A glutamate in a loop is the only acidic residue in this binding site, which lies mostly on the strands of a DUF2190 domain-containing protein from Bacillota. The binder is a nanobody of 124 residues. Every structure here is a model, so read each effect on binding as computed rather than measured.

Target sequence: MNISLNGYGTGYVTLEAAEGLTEGVLAKISANHTAAAAGDGEAFIGPVLSVRDGLALCQLSGICTVAYTGGAPTLGYDMLAADASGGIKTTEAGGRTVLVTAVDSTAMTAEILL

Starting nanobody: QVQLQESGGGLVQAGGSLRLSCATSTHLSSLYAVAWFRQAPGKEREFVAVLLINYGFTDYANSVKNRFTISRDNAKNTVYLQMNSLKPEDTAVYYCAALLYFPSSKTVGNYNNWGQGTQVTVSS

The predicted pose of the binder on its target:
């Protein structure tokens, strides 16, 4: 059985959306109660699932499957950062260590626990 | 590869209703998002509605908000689009699309799993 665990065990927050924030990117905190897009190479708090009326729904915990660029993430704990395309990449510094529970190197996706 | 099949299109008078179905070849829980897009003759394919499957979150294009409702039946691996208060400008081929992982769920170019479409025609 091919099962996606996206969304299991999730915690969410609604934050103010910084100017220009859209869904489909990984977020960072840019000011009190405010989410902005995490830049290429930056640590992230989690995916922005929706932006409506200046508010961003962000996943802060639980499983998500995200695309990666560059080298495949390592199963177990690995340091990840936002890439330039709304997904993740591995990094030596400046990222966030997360649990990687699956990697699909054909699809270039990783399942991570935030 | 997910196979998608739309059904439920047809001819309806303005003010009427239709329900479109999108049957998927896999359990819905294996998908990140299922969305509806539409394309009128001579126009680009545009976003209509999206359901983030395991999150339960829905969103809609402004032009259909409060008239269209996206929903699902997990037992049937089917996502629905209930279209009420239809207008002639809703006339289009409606496509369902599926996304297996996170990126932007409203962007046509991010979807690589598409149905073949079902025609909806709203007469005045």
């Amino acid at each position: 059985m091919n099962i996606s665990l996206n969304g299991y065990g999730t915690g969410y927050v609604t934050l103010e959306a910084a100017e220009g924030l859209t869904e489909g990117v990984l977020a960072k905190i840019s000011a009190n109660h405010t989410a902005a897009a995490a830049g290429d190479g930056e640590a992230f708090i989690g995916p922005v699932l929706s932006v409506r009326d200046g508010l961003a729904l962000c996943q802060l915990s639980g499983i998500c499957t995200v695309a990666y660029t560059g080298g495949a993430p390592t199963l177990g704990y690995d340091m990840l950062a936002a890439d330039a395309s709304g997904g993740i990449k591995t990094t030596e510094a400046g990222g966030r260590t997360v649990l990687v529970t699956a990697v699909d190197s054909t699809a270039m996706t990783a399942e991570i626990l935030l | 590869q997910v196979q998608l099949q739309e059904s439920g299109g047809g001819l309806v008078q303005a003010g009427g209703s239709l329900r479109l179905s999108c049957a998927t070849s896999t359990h819905l829980s294996s998908l990140y998002a299922v969305a509806w897009f539409r394309q009128a003759p001579g126009k680009e394919r545009e976003f209509v509605a999206v359901l983030l499957i395991n999150y339960g979150f829905t969103d809609y294009a402004n032009s259909v908000k409060n008239r269209f409702t996206i929903s699902r039946d997990n037992a049937k691996n089917t996502v629905y689009l209930q279209m009420n208060s239809l207008k002639p400008e809703d006339t289009a081929v409606y496509y369902c699309a599926a996304l297996l992982y996170f990126p932007s769920s409203k962007t046509v170019g991010n979807y690589n799993n598409w149905g073949q479409g079902t025609q909806v025609t709203v007469s005045s």

Numbering runs sequentially along each chain and follows no antibody scheme. In the binder's CDR2 loop, Asn54 hydrogen-bonds to the backbone of target Asn6, Tyr55 lies against target Gly7, Tyr12, Leu49 and Gln59, and Phe57 meets target Ser50 and Leu57. In CDR3, Tyr101 and Phe102 rest on the target's strands, while Ser104 and Lys106 reach its glutamate, Glu23. Each round edits the incumbent, the best design so far.

Is p.Ser104Arg, in CDR3, likely to strengthen binding? No, it is predicted to weaken it. The small serine hydrogen-bonds to target Glu23. Arginine might seem a natural partner for an acid, yet the variant cannot be placed reliably on the target. The long side chain may lack room, but there are no dependable contacts to confirm that. The starting design remains the incumbent.

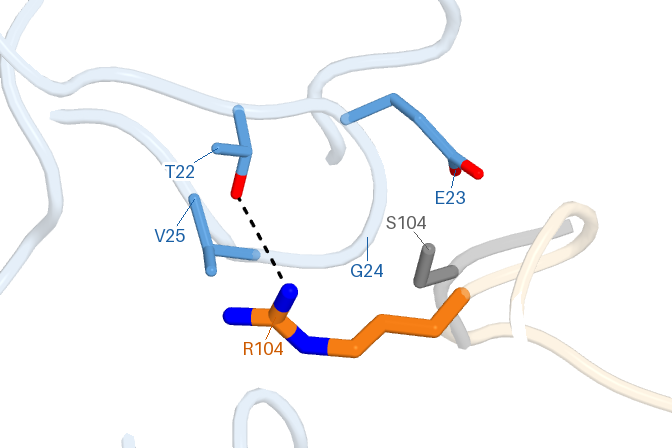
The edit p.Ser104Arg is shown with the old side chain in gray, the new one in orange, and target Thr22, Glu23, Gly24 and Val25 in blue. Dashes in these pictures mark polar contacts in a single prediction; some don't hold up in repeat predictions, and the text doesn't count them.

Suppose someone makes the edit p.Tyr55Pro in CDR2: would that be an upgrade? No, it is a predicted downgrade. Besides packing broadly, the tyrosine hydrogen-bonds to target Gln59. With proline, the model finds no convincing arrangement of the complex. Losing the aromatic ring and constraining the backbone could both contribute, and tyrosine stays.

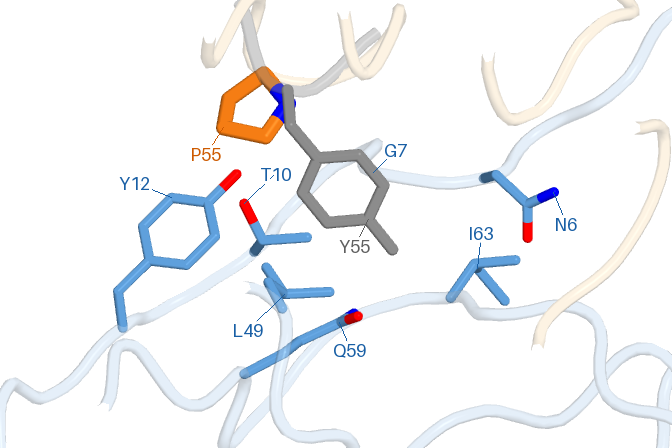
The p.Tyr55Pro variant is laid onto the earlier design's pose, near target Gly7, Tyr12, Leu49 and Gln59.

Is p.Pro103Arg, in CDR3, bad news for binding? No, it is very good news, a large predicted gain. Proline only grazes target Gly24, and arginine only grazes Gly24 and Glu23, so direct contact explains little. Elsewhere, binder Phe102 gains packing on target Leu26 and Val48, and binder Ser105 gains a backbone hydrogen bond to Glu23, although binder Tyr55 and Lys106 lose their packing on target Gly7 and Glu23, respectively. Removing the rigid proline may let the loop settle better. This variant becomes the incumbent.

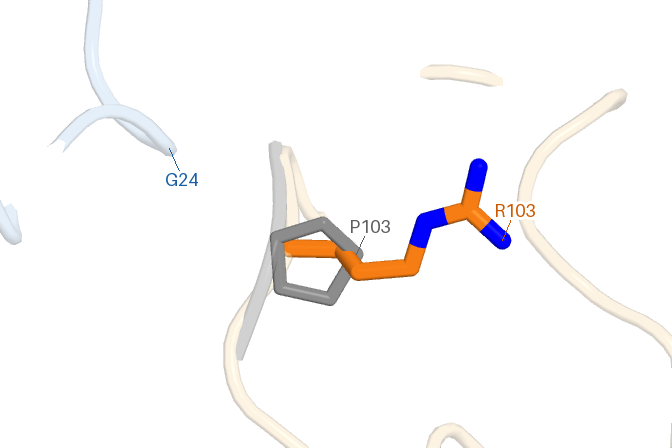
The edit p.Pro103Arg appears beside target Gly24.

Does p.Asn54Pro, in CDR2, hurt or help? Neither, according to the prediction. The incumbent's asparagine packs against target Asn6, which proline merely brushes. Binder Phe102 also loses target Val48, and binder Ser104 loses its hydrogen bond to target Glu23. These losses seem tolerable, but the edit is not kept.

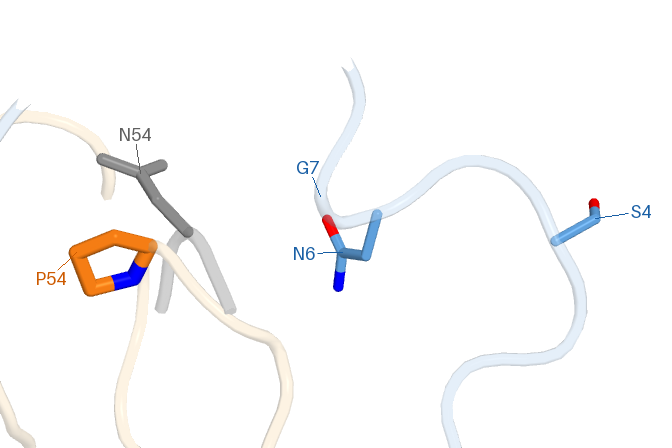
Target Ser4, Asn6 and Gly7 are drawn around p.Asn54Pro.

What is the expected effect of p.Leu52Met, also in CDR2? It is expected to diminish binding. Leucine rests against target Leu49, a pairing of two hydrophobic side chains. The more flexible methionine gives up that packing and only skims target Glu23, which probably accounts for the decline. Leucine stays.

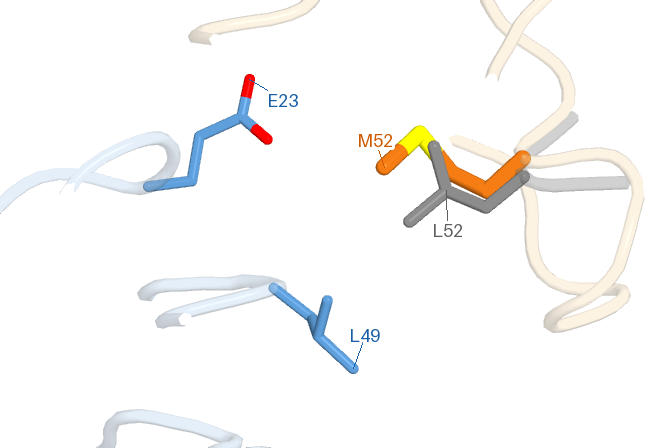
The edit p.Leu52Met is shown with target Glu23 and Leu49.

Would you agree that the p.Leu52Trp variant binds better than the incumbent? The prediction disagrees: it binds far worse. Tryptophan makes only glancing contact with target Leu49 and Glu23, and binder Phe102 loses its packing on target Leu26. Like methionine, it fails to reproduce leucine's fit, and its bulk may disturb CDR3 as well. The edit is dropped.

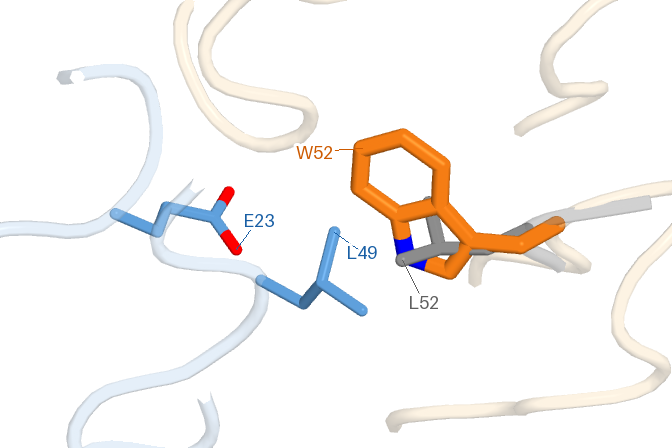
Target Glu23 and Leu49 accompany p.Leu52Trp in this close-up.

Is p.Tyr55Trp likely to strengthen binding? No, the model suggests it weakens it. Tryptophan still covers target Tyr12 and Leu49, but loses both the packing and the hydrogen bond that tyrosine makes with target Gln59. New packing between binder Tyr32 and Leu49 does not make up the difference. This spot seems to suit a ring tipped with a hydroxyl, and tyrosine is retained.

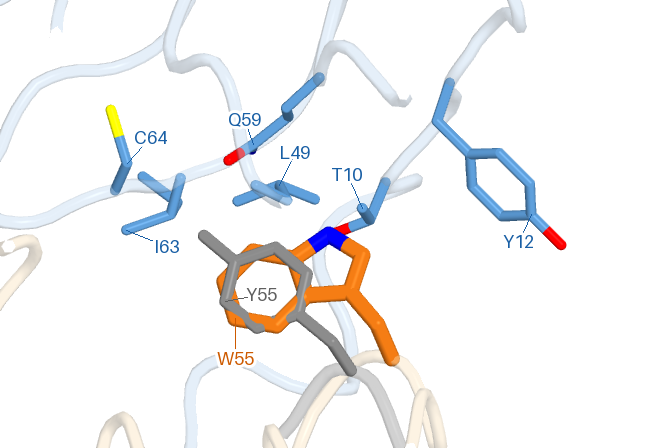
The edit p.Tyr55Trp is drawn among target residues including Tyr12, Leu49 and Gln59.

Suppose a round brings p.Tyr101Thr to CDR3: is that an upgrade? No, it is a computed downgrade. Tyrosine spans target Thr65, Ala67 and Thr109, whereas the shorter threonine keeps the two threonines and misses Ala67. A broad ring probably covers these small strand residues more fully, so the incumbent stands.

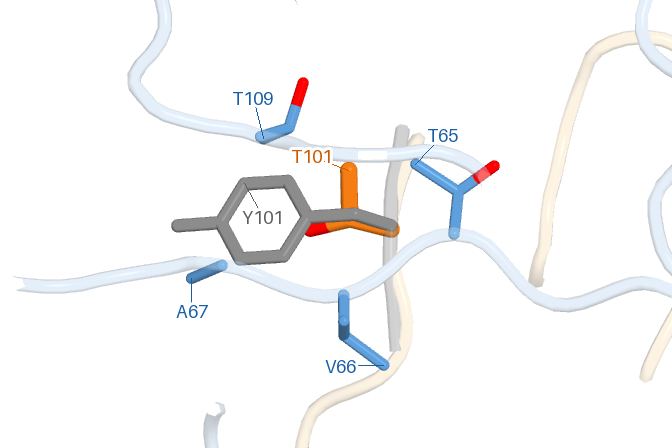
Target Thr65, Val66, Ala67 and Thr109 are shown with p.Tyr101Thr.

Is p.Asp59Gln, in CDR2, bad news for the binder? No, it is predicted to be neither good nor bad. Aspartate forms a salt bridge with target Arg52. Neutral glutamine instead hydrogen-bonds to target Glu23, and binder Ser104 gains packing on that glutamate. One polar interaction apparently offsets the other, and aspartate stays.

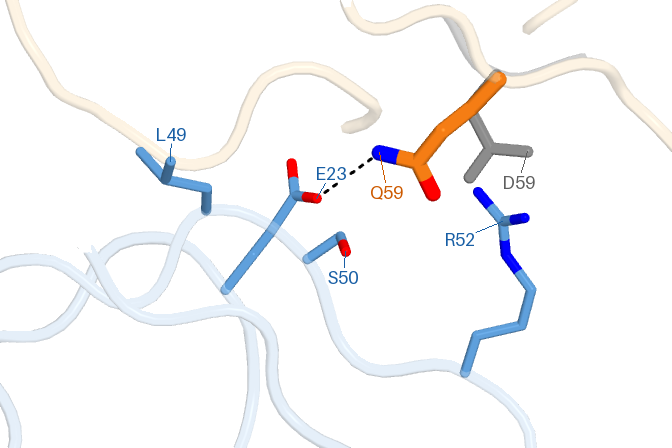
The edit p.Asp59Gln appears with target Glu23, Leu49, Ser50 and Arg52.

Would you say that p.Ser30Arg, in CDR1, hurts or helps? It does neither in the model. Serine has no consistent contact with the target, while arginine lies against target Asn2 and Ser4 and hydrogen-bonds to the Asn2 backbone. Contacts near a chain end may be too mobile to repay the cost of pinning down a long side chain. The edit is left behind.

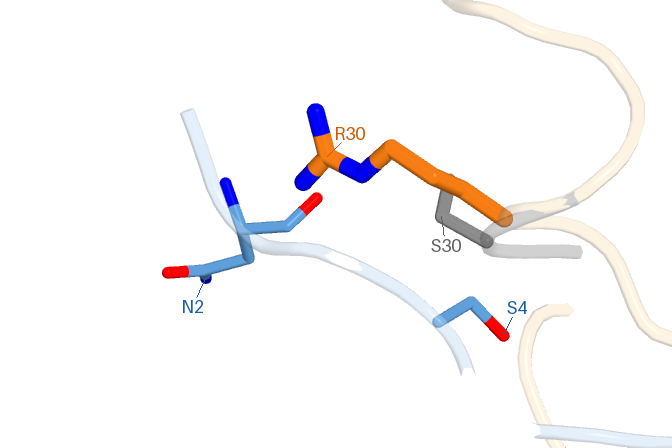
Target Asn2 and Ser4 are drawn beside p.Ser30Arg.

In short, what should we expect from p.Tyr101Lys in CDR3? It is expected to diminish binding greatly. Like threonine, lysine keeps target Thr65 and Thr109 and loses Ala67, so the contacts alone do not explain the larger drop. Holding a charge against this uncharged patch may add a penalty. Tyrosine remains.

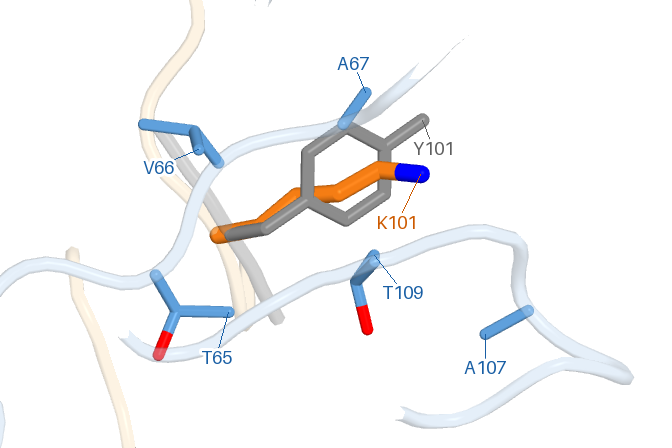
The edit p.Tyr101Lys is shown near target Thr65, Val66, Ala67, Ala107 and Thr109.

If someone claims that p.Phe102Gln, in CDR3, beats the incumbent, should you agree? No, its predicted binding is far worse. Phenylalanine nestles among target Gly24, Val25, Leu26, Pro47, Val48 and Val66, and its backbone hydrogen-bonds to that of target Thr65. Glutamine keeps that bond and adds others to the backbones of target Gly24 and Gly86, but packs against only Pro47 and Val66. Binder Tyr55 regains target Gly7, while binder Ser104 loses its bond to target Glu23. Polar bonds seem a poor substitute for filling a hydrophobic pocket, and the edit is discarded.

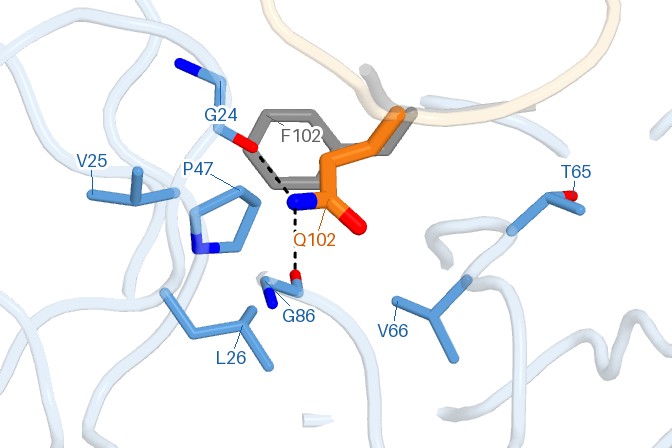
The edit p.Phe102Gln is drawn with target residues including Gly24, Pro47, Val66 and Gly86.

Is p.Phe102Tyr likely to strengthen binding? No, weaker binding is predicted. Tyrosine preserves the backbone bond to target Thr65 and most of the packing, and adds hydrogen bonds to the backbones of target Gly24, Val25 and Val48. However, it loses target Leu26. Burying a hydroxyl means stripping away its water, which may cost more than the new bonds return. Phenylalanine stays.

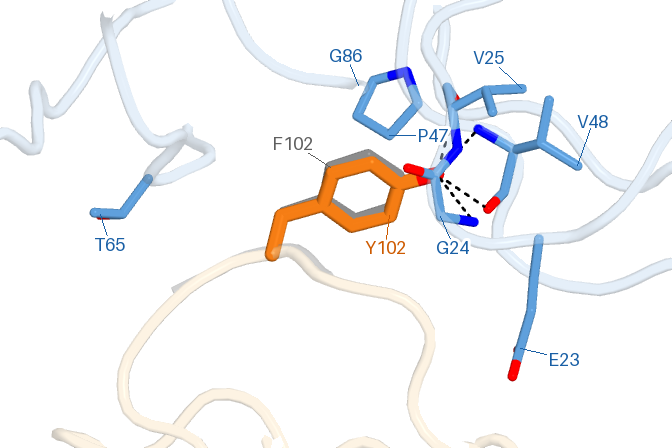
Target Gly24, Val25, Pro47 and Val48 are among the residues shown with p.Phe102Tyr.

Suppose p.Ser105Leu is swapped into CDR3: would that be an upgrade? No, the model marks it as a downgrade. Serine hydrogen-bonds to target Glu23 through its side chain and also makes a backbone bond. Leucine retains the backbone bond but replaces the other with packing. A purely nonpolar side chain is probably a poor partner for the acid, and the incumbent is unchanged.

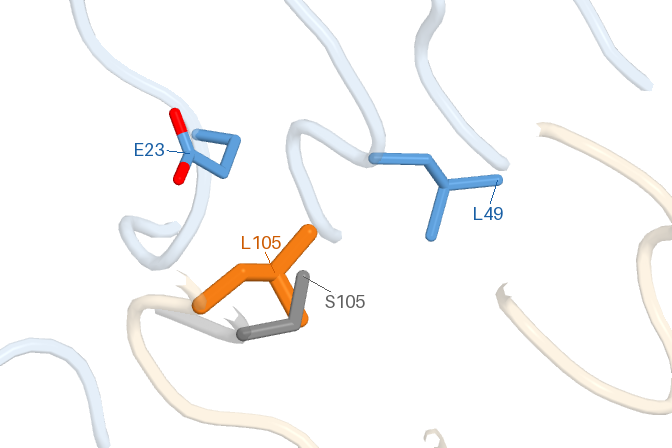
The edit p.Ser105Leu appears next to target Glu23 and Leu49.

May I ask whether p.Tyr32His, in CDR1, is bad news? No, its predicted effect is neither good nor bad. Tyrosine only brushes target Leu49, and histidine makes no lasting contact. There seems to be little to lose in this exchange, and the edit is not carried forward.

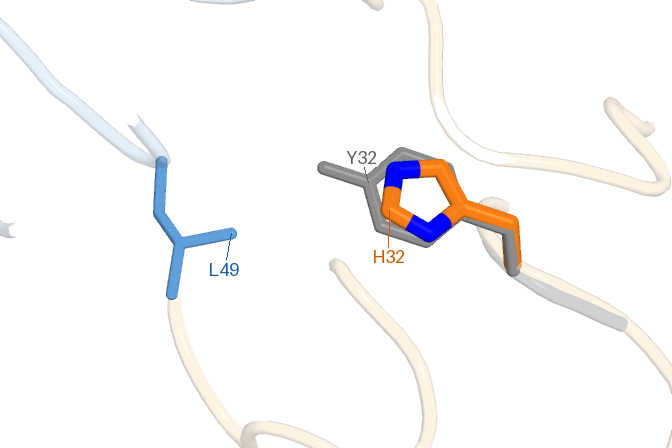
Target Leu49 is drawn with p.Tyr32His.

Does p.Ser105Tyr, in CDR3, hurt or help binding? It helps, by prediction. Tyrosine trades serine's hydrogen bonds with target Glu23 for packing, and reaches target Ser50 with a new hydrogen bond. Binder Ser104 and Lys106 also gain packing on Glu23, though binder Phe102 loses target Leu26. Unlike leucine, tyrosine offers a flat face and a polar tip, which may explain why it compensates for the lost serine. This variant becomes the incumbent, with Arg103 retained.

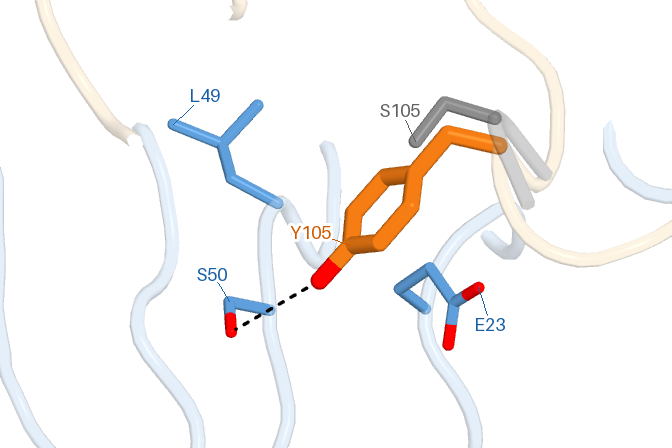
The edit p.Ser105Tyr is shown with target Glu23, Leu49 and Ser50.

What effect is expected from p.Phe57Ile in CDR2? It is expected to enhance binding. Phenylalanine lies against target Ser50, Arg52 and Leu57. Isoleucine keeps Leu57 and exchanges the polar neighbors for target Tyr12 and Leu49, plausibly better company for a branched hydrocarbon. Binder Phe102 also recovers target Leu26. The edit joins the incumbent.

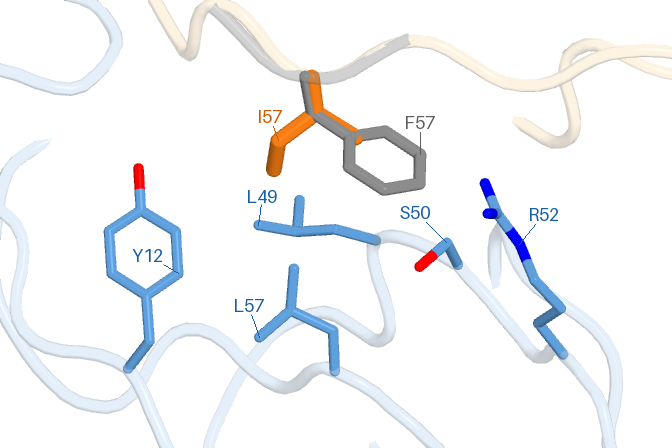
Target Tyr12, Leu49, Ser50, Arg52 and Leu57 are drawn around p.Phe57Ile.

Do you agree that the p.Phe102Leu variant is a better binder than the incumbent? The prediction disagrees: it is about equal. Leucine keeps the backbone bond to target Thr65 and all the pocket packing except Val48. Binder Leu52 and Tyr101 gain packing on target Leu49 and Val66, respectively, while binder Lys106 loses a backbone hydrogen bond to target Glu23. The pocket appears to need a nonpolar occupant more than an aromatic one. Phenylalanine stays.

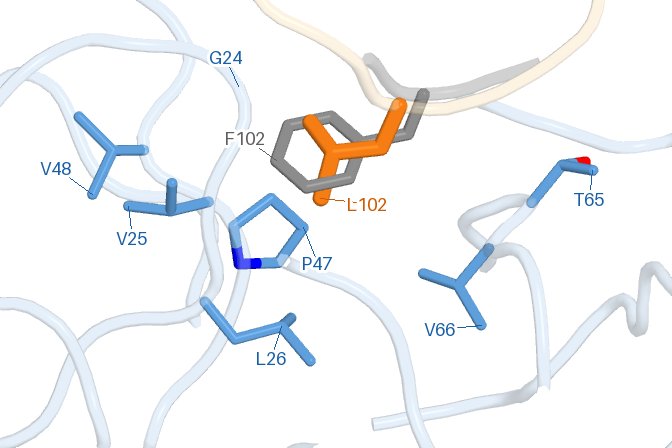
The edit p.Phe102Leu appears among target Gly24, Val25, Leu26, Pro47, Val48, Thr65 and Val66.

The best design overall is p.Phe57Ile + p.Pro103Arg + p.Ser105Tyr. It is predicted to bind far better than the start, and its interface is modeled with confidence.

Final nanobody: QVQLQESGGGLVQAGGSLRLSCATSTHLSSLYAVAWFRQAPGKEREFVAVLLINYGITDYANSVKNRFTISRDNAKNTVYLQMNSLKPEDTAVYYCAALLYFRSYKTVGNYNNWGQGTQVTVSS

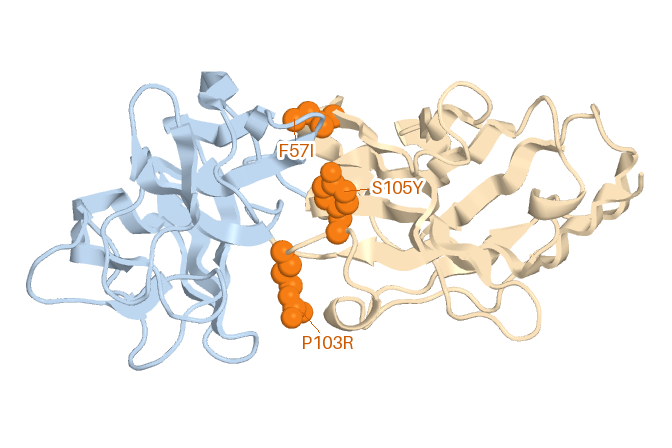
The whole final complex shows the target in pale blue and the binder in pale orange, with side chains that differ from the start as orange spheres.

What, then, does this target want from a binder? In CDR3, the predictions favor a nonpolar side chain at position 102, either phenylalanine or leucine, with its backbone paired to target Thr65. They favor a broad tyrosine at 101, arginine over proline at 103, and serine over arginine at 104. At 105 they prefer tyrosine against target Glu23. Its hydrogen bond to target Ser50 is less certain, since the final model shows a backbone bond to Glu23 instead.

In CDR2, the predictions favor leucine at 52 and isoleucine at 57, branched hydrophobic side chains near target Leu49, along with tyrosine at 55 to pack and hydrogen-bond to target Gln59. They argue against polar groups at binder position 102, threonine or lysine at 101, leucine at 105, methionine or tryptophan at 52, and proline or tryptophan at 55. The edits tried at 30, 32, 54 and 59 make little predicted difference. Across the site, the models tend to reward well-fitted packing more than additional hydrogen bonds.